User: The target is a DUF4388 domain-containing protein from Dictyoglomus, possibly just one domain: MFLEGKLEALDFITLISFLTYSNKTGILEISINHNEGLIFIYNGEVYNVYYNKRWGKDALFEIVLYEYIDFCFIEGNYKVERKIWDRSEKIILELLKDYDERKALELCSVNV

The starting minibinder is: DDEFLDAAERVINDPDKLDAFIKEMAERADKEERMRLKRRAKRKFRELVAAPARSEDPDEAAAEFIDRVSDFISRLSRLIDAQ

Co-folded model of the target and the binder:
Amino acid sequence: MFLEGKLEALDFITLISFLTYSNKTGILEISINHNEGLIFIYNGEVYNVYYNKRWGKDALFEIVLYEYIDFCFIEGNYKVERKIWDRSEKIILELLKDYDERKALELCSVNV
Amino acid sequence: DDEFLDAAERVINDPDKLDAFIKEMAERADKEERMRLKRRAKRKFRELVAAPARSEDPDEAAAEFIDRVSDFISRLSRLIDAQ
């Protein structure tokens, strides 16, 4: 499967959820402003992420702080060290919670 | 094909040469050629990040080089968008 585009952060998290639920294996390649990143997926599990000189879960949470993310999913089996041991369902729920909390804070910060 | 990207790899660690290379591409390459180079640089980025790092400190040299390749792609993307 080959898929590319540009997504707002919530839709990007939904894309990750789709890739995990569909048991995909490959790299979700992303580009944001000045930096490139890779999300490594094996059999529907996000097992490592590289972005902005960071590896692992912290890199993933940094990626979704941006409003828009360019991406390209490339099927293939890439073997890197596993650095994310959480189940992908839990990670996706954490990403969604983090997104909701940020959006709530943004509304408070603007004028209420 | 690979020869142009190989030339870029040799200058990535020299900021002045990299700046000159990017400027030359902005002046001489068309949009399709810049897009092809960007796709090839992204393929290199994937290969570098996915490859096992072999150094005395396993991630230091690889991480630094990967970061410079990422910066190269970013600068090239800005040139394409400015067109």
């Amino acid at each position: 499967m080959f898929l590319e585009g540009k997504l707002e952060a919530l839709d990007f998290i939904t894309l990750i959820s789709f890739l995990t639920y569909s048991n995909k294996t490959g790299i979700l390649e992303i580009s944001i402003n000045h930096n490139e990143g890779l999300i490594f997926i094996y059999n529907g599990e996000v097992y490592n992420v590289y972005y902005n000189k960071r590896w692992g879960k912290d890199a993933l949470f940094e990626i979704v702080l941006y409003e828009y993310i360019d991406f390209c999913f490339i099927e293939g089996n890439y073997k890197v060290e596993r650095k994310i041991w959480d189940r992908s369902e839990k990670i996706i729920l954490e990403l969604l919670k983090d997104y909701d909390e940020r959006k709530a804070l943004e509304l408070c910060s603007v004028n209420v | 094909d690979d020869e142009f990207l190989d030339a870029a790899e040799r200058v990535i660690n020299d900021p002045d040469k990299l700046d000159a290379f990017i400027k030359e591409m902005a002046e001489r390459a068309d949009k399709e050629e810049r897009m092809r180079l960007k796709r090839r640089a992204k393929r290199k980025f994937r290969e570098l990040v996915a490859a096992p790092a072999r150094s005395e400190d396993p991630d230091e040299a690889a991480a630094e080089f990967i970061d410079r390749v990422s910066d190269f792609i970013s600068r090239l993307s800005r040139l394409i968008d400015a067109q």

Where does it sit?

Model: Its third and fourth helices cover target strands bearing Leu38, Phe40 and Tyr50, flanked by acidic Glu29 and Glu36 and by loops carrying His34, Trp55 and Tyr78. All structures and binding effects here are computed, not measured.

User: The first step puts lysine in place of binder Arg46, phenylalanine in place of Ala63 and methionine in place of Ser74. Arg46 pairs with target Glu29 and touches Leu38 and Ile74, Ala63 has no steady partner, and Ser74 meets target His34. Does affinity improve?

Model: No, predicted affinity drops sharply. No reliable pose emerges, so contacts cannot explain why.

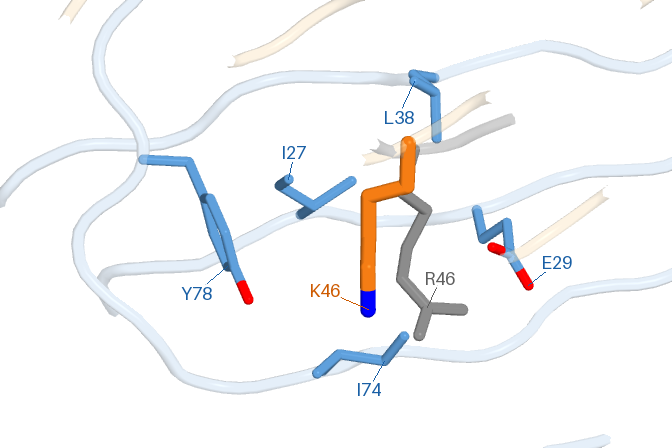
Lysine in place of Arg46 near target Glu29 and Leu38, with the old side chain gray, the new orange and target residues blue. Here and below, any dashes link polar atoms that lie close in one sampled model; the discussion ignores those that don't recur across predictions.

User: Next come alanine in place of Arg46, glutamate in place of Ser74 and aspartate in place of Val49, which contacts target Leu38, Phe40, Tyr50 and Trp55. True or false: binding weakens.

Model: True, it is predicted to bind far less well, with uncertain placement. Burying a carboxylate in that hydrophobic patch is plausibly costly.

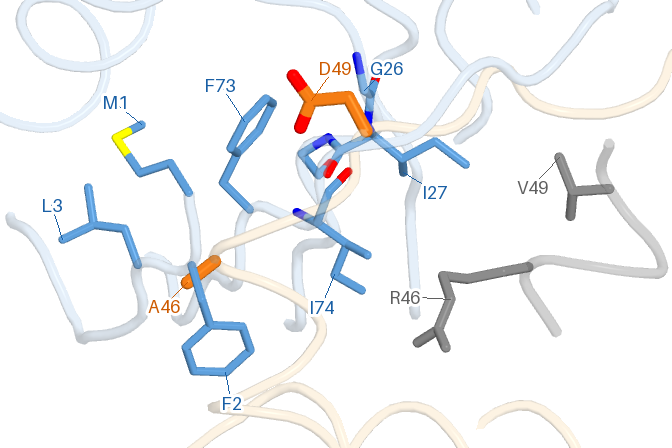
Aspartate and alanine in place of Val49 and Arg46, overlaid on the parent pose, with target Phe2, Ile27 and Phe73.

User: What's the verdict on glycine in place of Arg46, and asparagine in place of both Lys42 and Ser70? Lys42 touches target Glu29; Ser70 hydrogen-bonds to target Glu36's backbone.

Model: Unfavorable: much weaker predicted binding, without a dependable pose. Removing two positive charges beside an acidic surface may contribute.

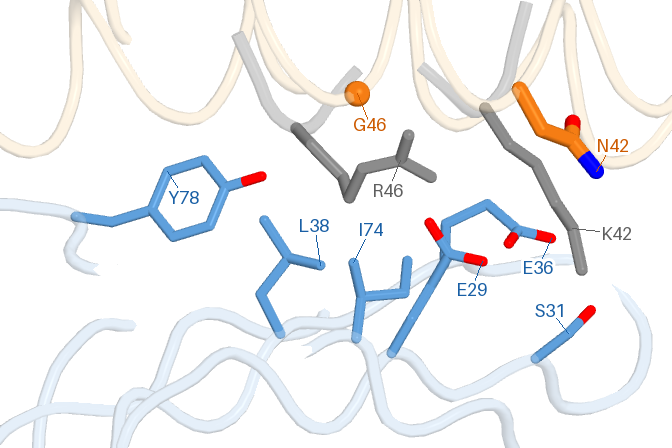
Glycine and asparagine in place of Arg46 and Lys42, overlaid on the parent pose, with target Glu29 and Glu36.

User: Are leucine in place of Met25, isoleucine in place of Ala50 and glutamine in place of Arg54 harmful or helpful? Only Ala50 has a steady partner, target Tyr78.

Model: Helpful, the predictions say, making this the parent sequence. Ile50 reaches target Phe40, Tyr78 and Val80, probably filling space alanine leaves empty. Gln54 hydrogen-bonds to target Lys79's backbone, while Leu25 stays off the interface.

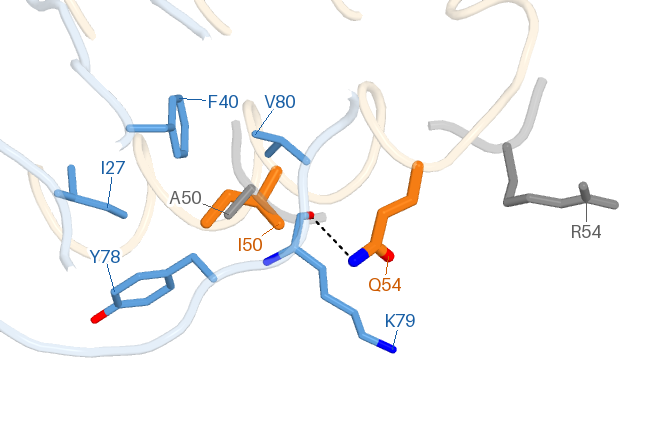
Isoleucine and glutamine in place of Ala50 and Arg54, with target Phe40, Tyr78, Lys79 and Val80.

User: Does affinity improve with lysine in place of Arg46, alanine in place of noncontacting Glu24, and glycine in place of Ala53, which rests against target Trp55 and Val80?

Model: No, computed affinity falls steeply. With no trustworthy pose, the cause is unclear.

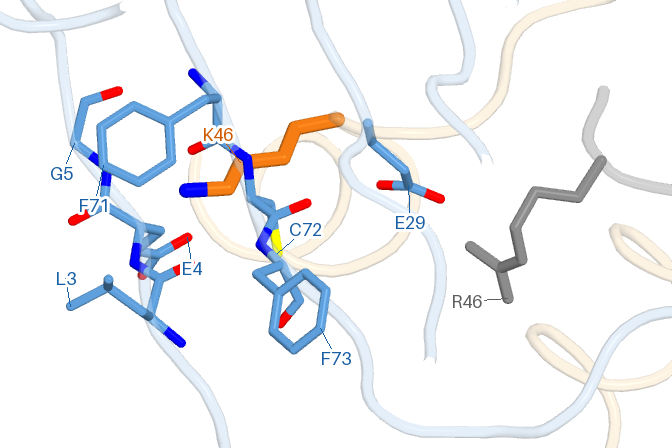
Lysine in place of Arg46, overlaid on the parent pose, with target Glu4, Glu29 and Phe73.

User: Take glycine in place of Ala53, leucine in place of Ala63 and isoleucine in place of Ser74, which now hydrogen-bonds to the backbone of target His34 and Asn35. True or false: binding suffers.

Model: False; it is predicted to bind better and becomes the parent sequence. Binder Ile74 lies against target His34 and Asn35, Leu63 grazes target Tyr50 and Lys53, and Gly53 has no steady partner. Added nonpolar contact may outweigh the lost hydrogen bonds.

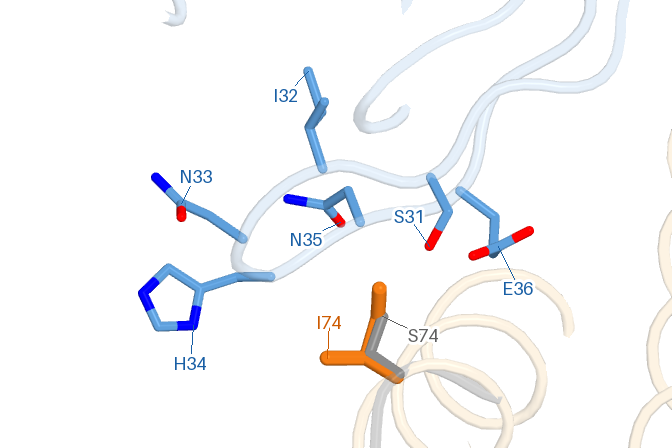
Isoleucine in place of Ser74, with target His34 and Asn35.

User: What's the verdict on leucine in place of Ile50, glutamate in place of Ser55 and arginine in place of Ile73? Ile50 retains its three partners, Ser55 contacts target Trp55, Glu81 and Lys83, and Ile73 touches target Glu36.

Model: Unfavorable: far weaker computed binding and an unresolved pose. Binder Glu55 might repel target Glu81.

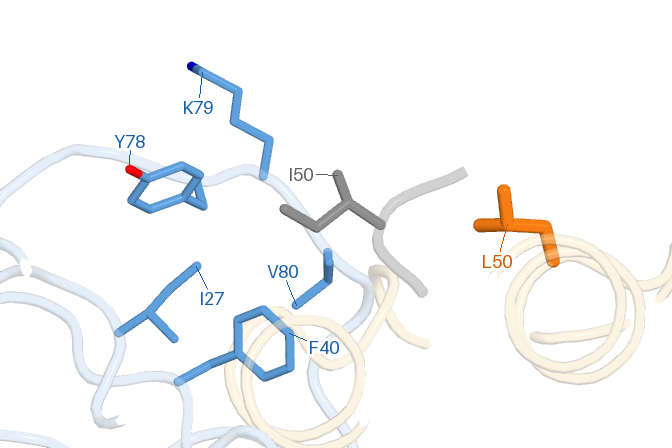
Leucine in place of Ile50, overlaid on the parent pose, with target Phe40, Tyr78 and Val80.

User: Is asparagine in place of Ser70 harmful or helpful alongside glycine in place of Glu56, which sits against like-charged target Glu81?

Model: Harmful in the model. Asn70 keeps the bond to target Glu36 and adds one to Asn35, but Gly56 only brushes target Glu81, and binder Gln54 and Ser55 lose target Trp55. Lost packing or a floppier loop may outweigh the gains.

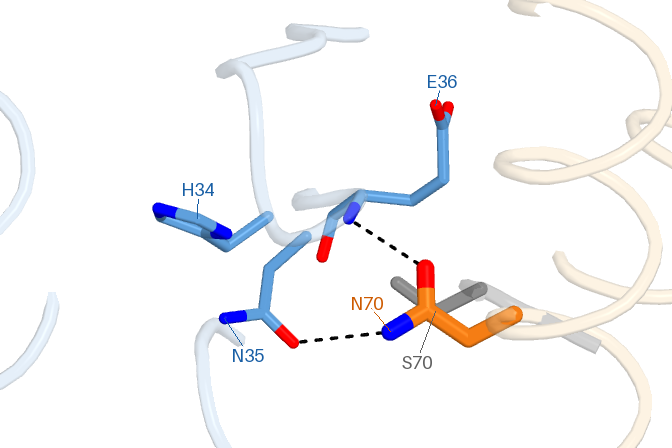
Asparagine in place of Ser70, with target Asn35 and Glu36.

User: Does affinity improve with glutamate in place of Lys42, tryptophan in place of Leu63 and valine in place of Arg78? Lys42 now salt-bridges target Glu29, Leu63 makes only glancing contact, and Arg78 hydrogen-bonds to target Asn33 and His34.

Model: No, predicted affinity plunges, and no pose is convincing. Glu42 would face two target glutamates, making repulsion a suspect.

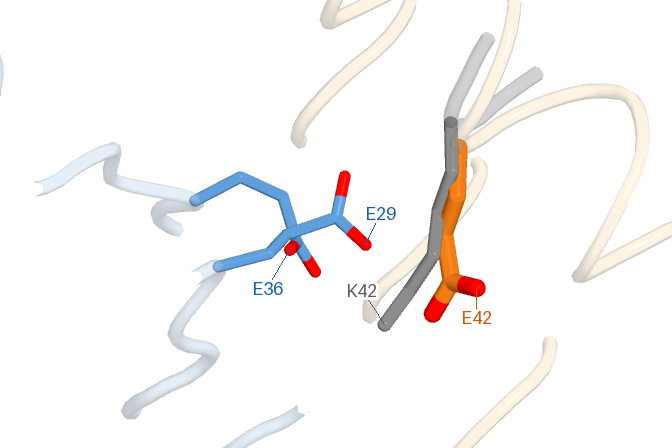
Glutamate in place of Lys42, with target Glu29 and Glu36.

User: True or false: binding weakens with leucine in place of Ile50, arginine in place of Glu56 and aspartate in place of Ser70, all interface residues.

Model: True, modelled binding is much poorer, with placement uncertain. Asp70 would sit beside acidic target Glu36. Both Leu50 variants also fare badly, so side-chain shape may matter there.

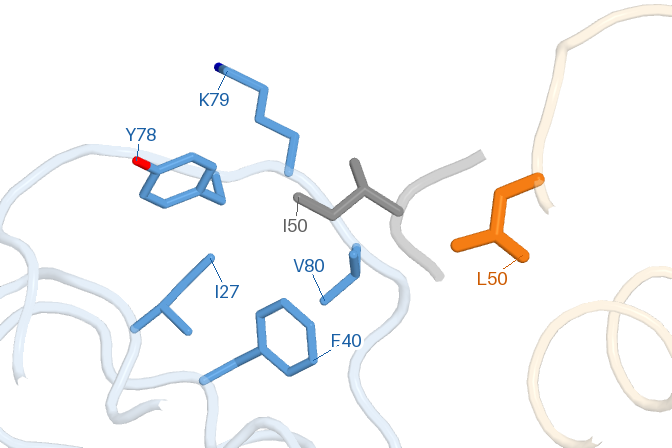
Leucine in place of Ile50, overlaid on the parent pose, with target Phe40, Tyr78 and Val80.

User: What's the verdict on glutamine in place of both Lys42 and Ile73, plus methionine in place of Glu64, which pairs with target Lys53?

Model: Unfavorable: much weaker predicted binding, with no credible pose. Giving up two salt bridges is a likely contributor.

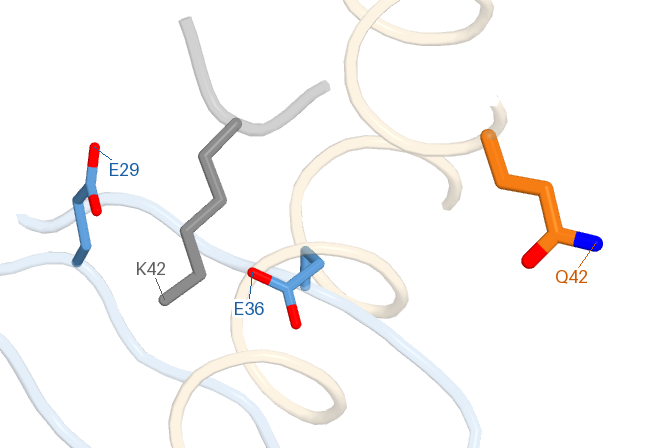
Glutamine in place of Lys42, overlaid on the parent pose, with target Glu29 and Glu36.

User: Are lysine in place of Arg46, phenylalanine in place of Leu63 and methionine in place of Pro52 harmful or helpful? Arg46 keeps its original partners; Pro52 has no steady one.

Model: Helpful by prediction, giving a new parent sequence. The pose shifts: Lys46 holds target Glu29 and Leu38, Met52 meets target Trp55, Phe63 skims target Lys53, and Gly53 bonds backbone to backbone with target Glu81. Lys46 and Phe63 both appear in earlier losing steps, so context evidently matters. Replacing proline may let the helix settle differently.

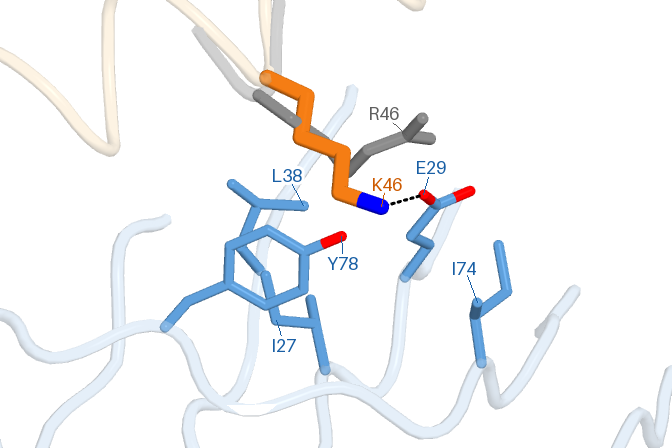
Lysine in place of Arg46, with target Glu29 and Leu38.

User: Does affinity improve with arginine in place of Phe45, threonine in place of Ile66 and valine in place of binder Ile74? Phe45 covers target Glu36, Gly37 and Tyr50, Ile66 also touches Tyr50, and Ile74 meets target His34 and Asn35.

Model: No, expected affinity drops heavily. Arg45 hydrogen-bonds to target Glu36's backbone, but neither it nor Thr66 holds target Tyr50, and Val74 scarcely reaches target His34. Lost hydrophobic packing probably dominates.

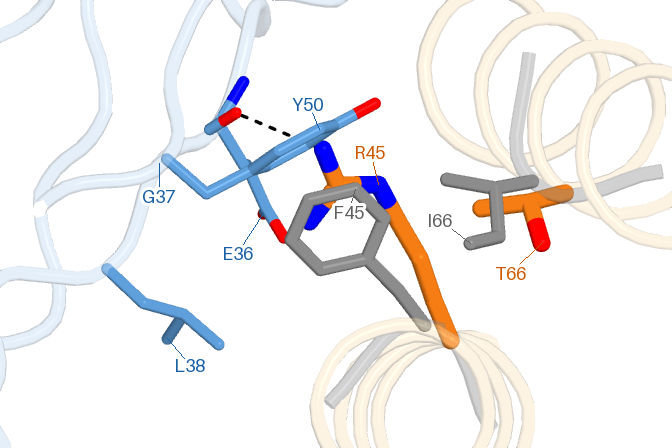
Arginine and threonine in place of Phe45 and Ile66, with target Glu36 and Tyr50.

User: Consider isoleucine in place of Lys46, tryptophan in place of binder Ile74 and aspartate in place of Arg78, now only brushing target His34. True or false: binding declines.

Model: True, it is predicted to bind far less well. Ile46 touches target Ile27 and Leu38 but cannot salt-bridge Glu29, a plausible cost. Trp74 hydrogen-bonds to target His34 yet loses Asn35, and Asp78 has no steady partner.

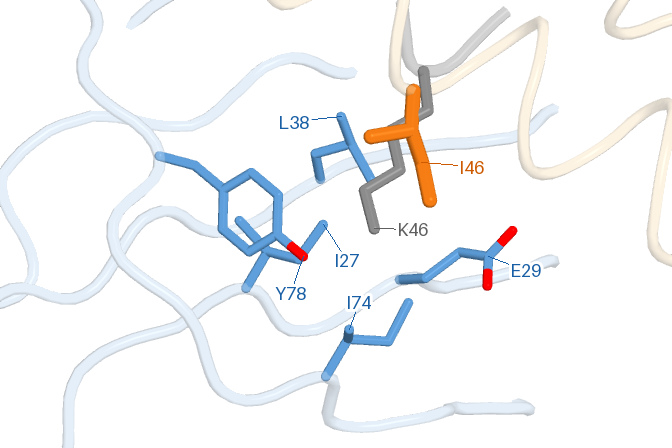
Isoleucine in place of Lys46, with target Ile27, Glu29 and Leu38.

User: What's the verdict on leucine in place of noncontacting Arg34 and glycine in place of Ser77, which touches target His34?

Model: Favorable: stronger predicted binding, so this becomes the parent sequence. Gly77's backbone and binder Lys38 both hydrogen-bond to target His34, perhaps because glycine makes room. Leu34 stays off the interface but could contribute indirectly.

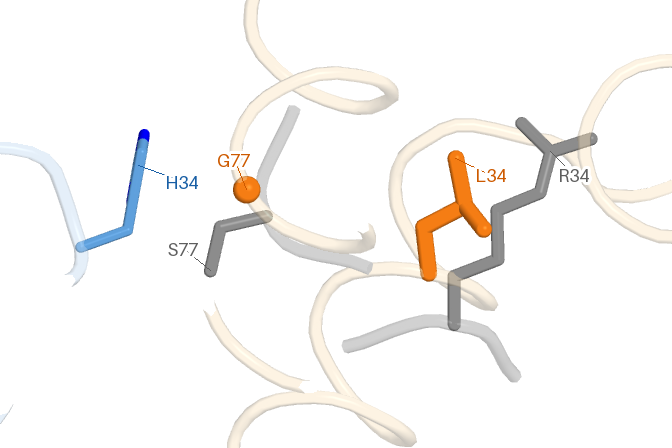
Glycine and leucine in place of Ser77 and Arg34, with target His34.

User: Are tyrosine in place of Phe45, phenylalanine in place of Val49 and glutamate in place of Arg78 harmful or helpful? Phe45 touches target Glu36 and Tyr50, Val49 target Leu38, Tyr50 and Trp55, and Arg78 grazes target His34.

Model: Very harmful, as modelled. Tyr45 adds target Leu38 and Phe49 adds target Phe40, while Glu78 still only skims target His34, which binder Ile74 loses. The extra bulk may unseat the helices, though the contacts don't settle it.

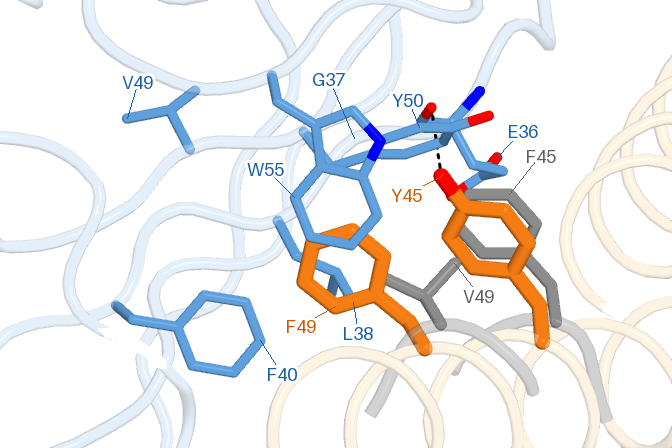
Phenylalanine and tyrosine in place of Val49 and Phe45, with target Leu38, Phe40, Tyr50 and Trp55.

User: Which design is best overall?

Model: The parent sequence from the Leu34 and Gly77 step, with a confident modelled interface and far better predicted binding than the start: DDEFLDAAERVINDPDKLDAFIKELAERADKEELMRLKRRAKRKFKELVIAMGQSEDPDEAAFEFIDRVSDFIIRLGRLIDAQ

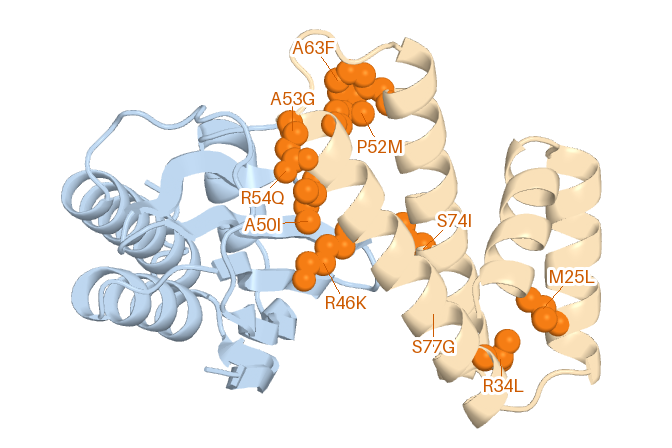
The final complex, with the target pale blue, the binder pale orange and changed side chains as orange spheres.

User: What does this target want from a binder?

Model: The predictions favor a closely fitted hydrophobic center: binder Phe45, Val49, Ile50, Met52 and Ile66 against target Leu38, Phe40, Tyr50, Trp55 and Tyr78. They favor positive side chains at binder positions 42 and 46, facing target Glu36 and Glu29, and isoleucines at 73 and 74 along the target's His34 to Glu36 stretch. Binder glycines at 53 and 77 accompany backbone hydrogen bonds to target Glu81 and His34.

They disfavor charge or extra bulk in the center, acids facing the target's glutamates, and losing either positive charge. Every step combines replacements, so these preferences are inferences, and none is isolated.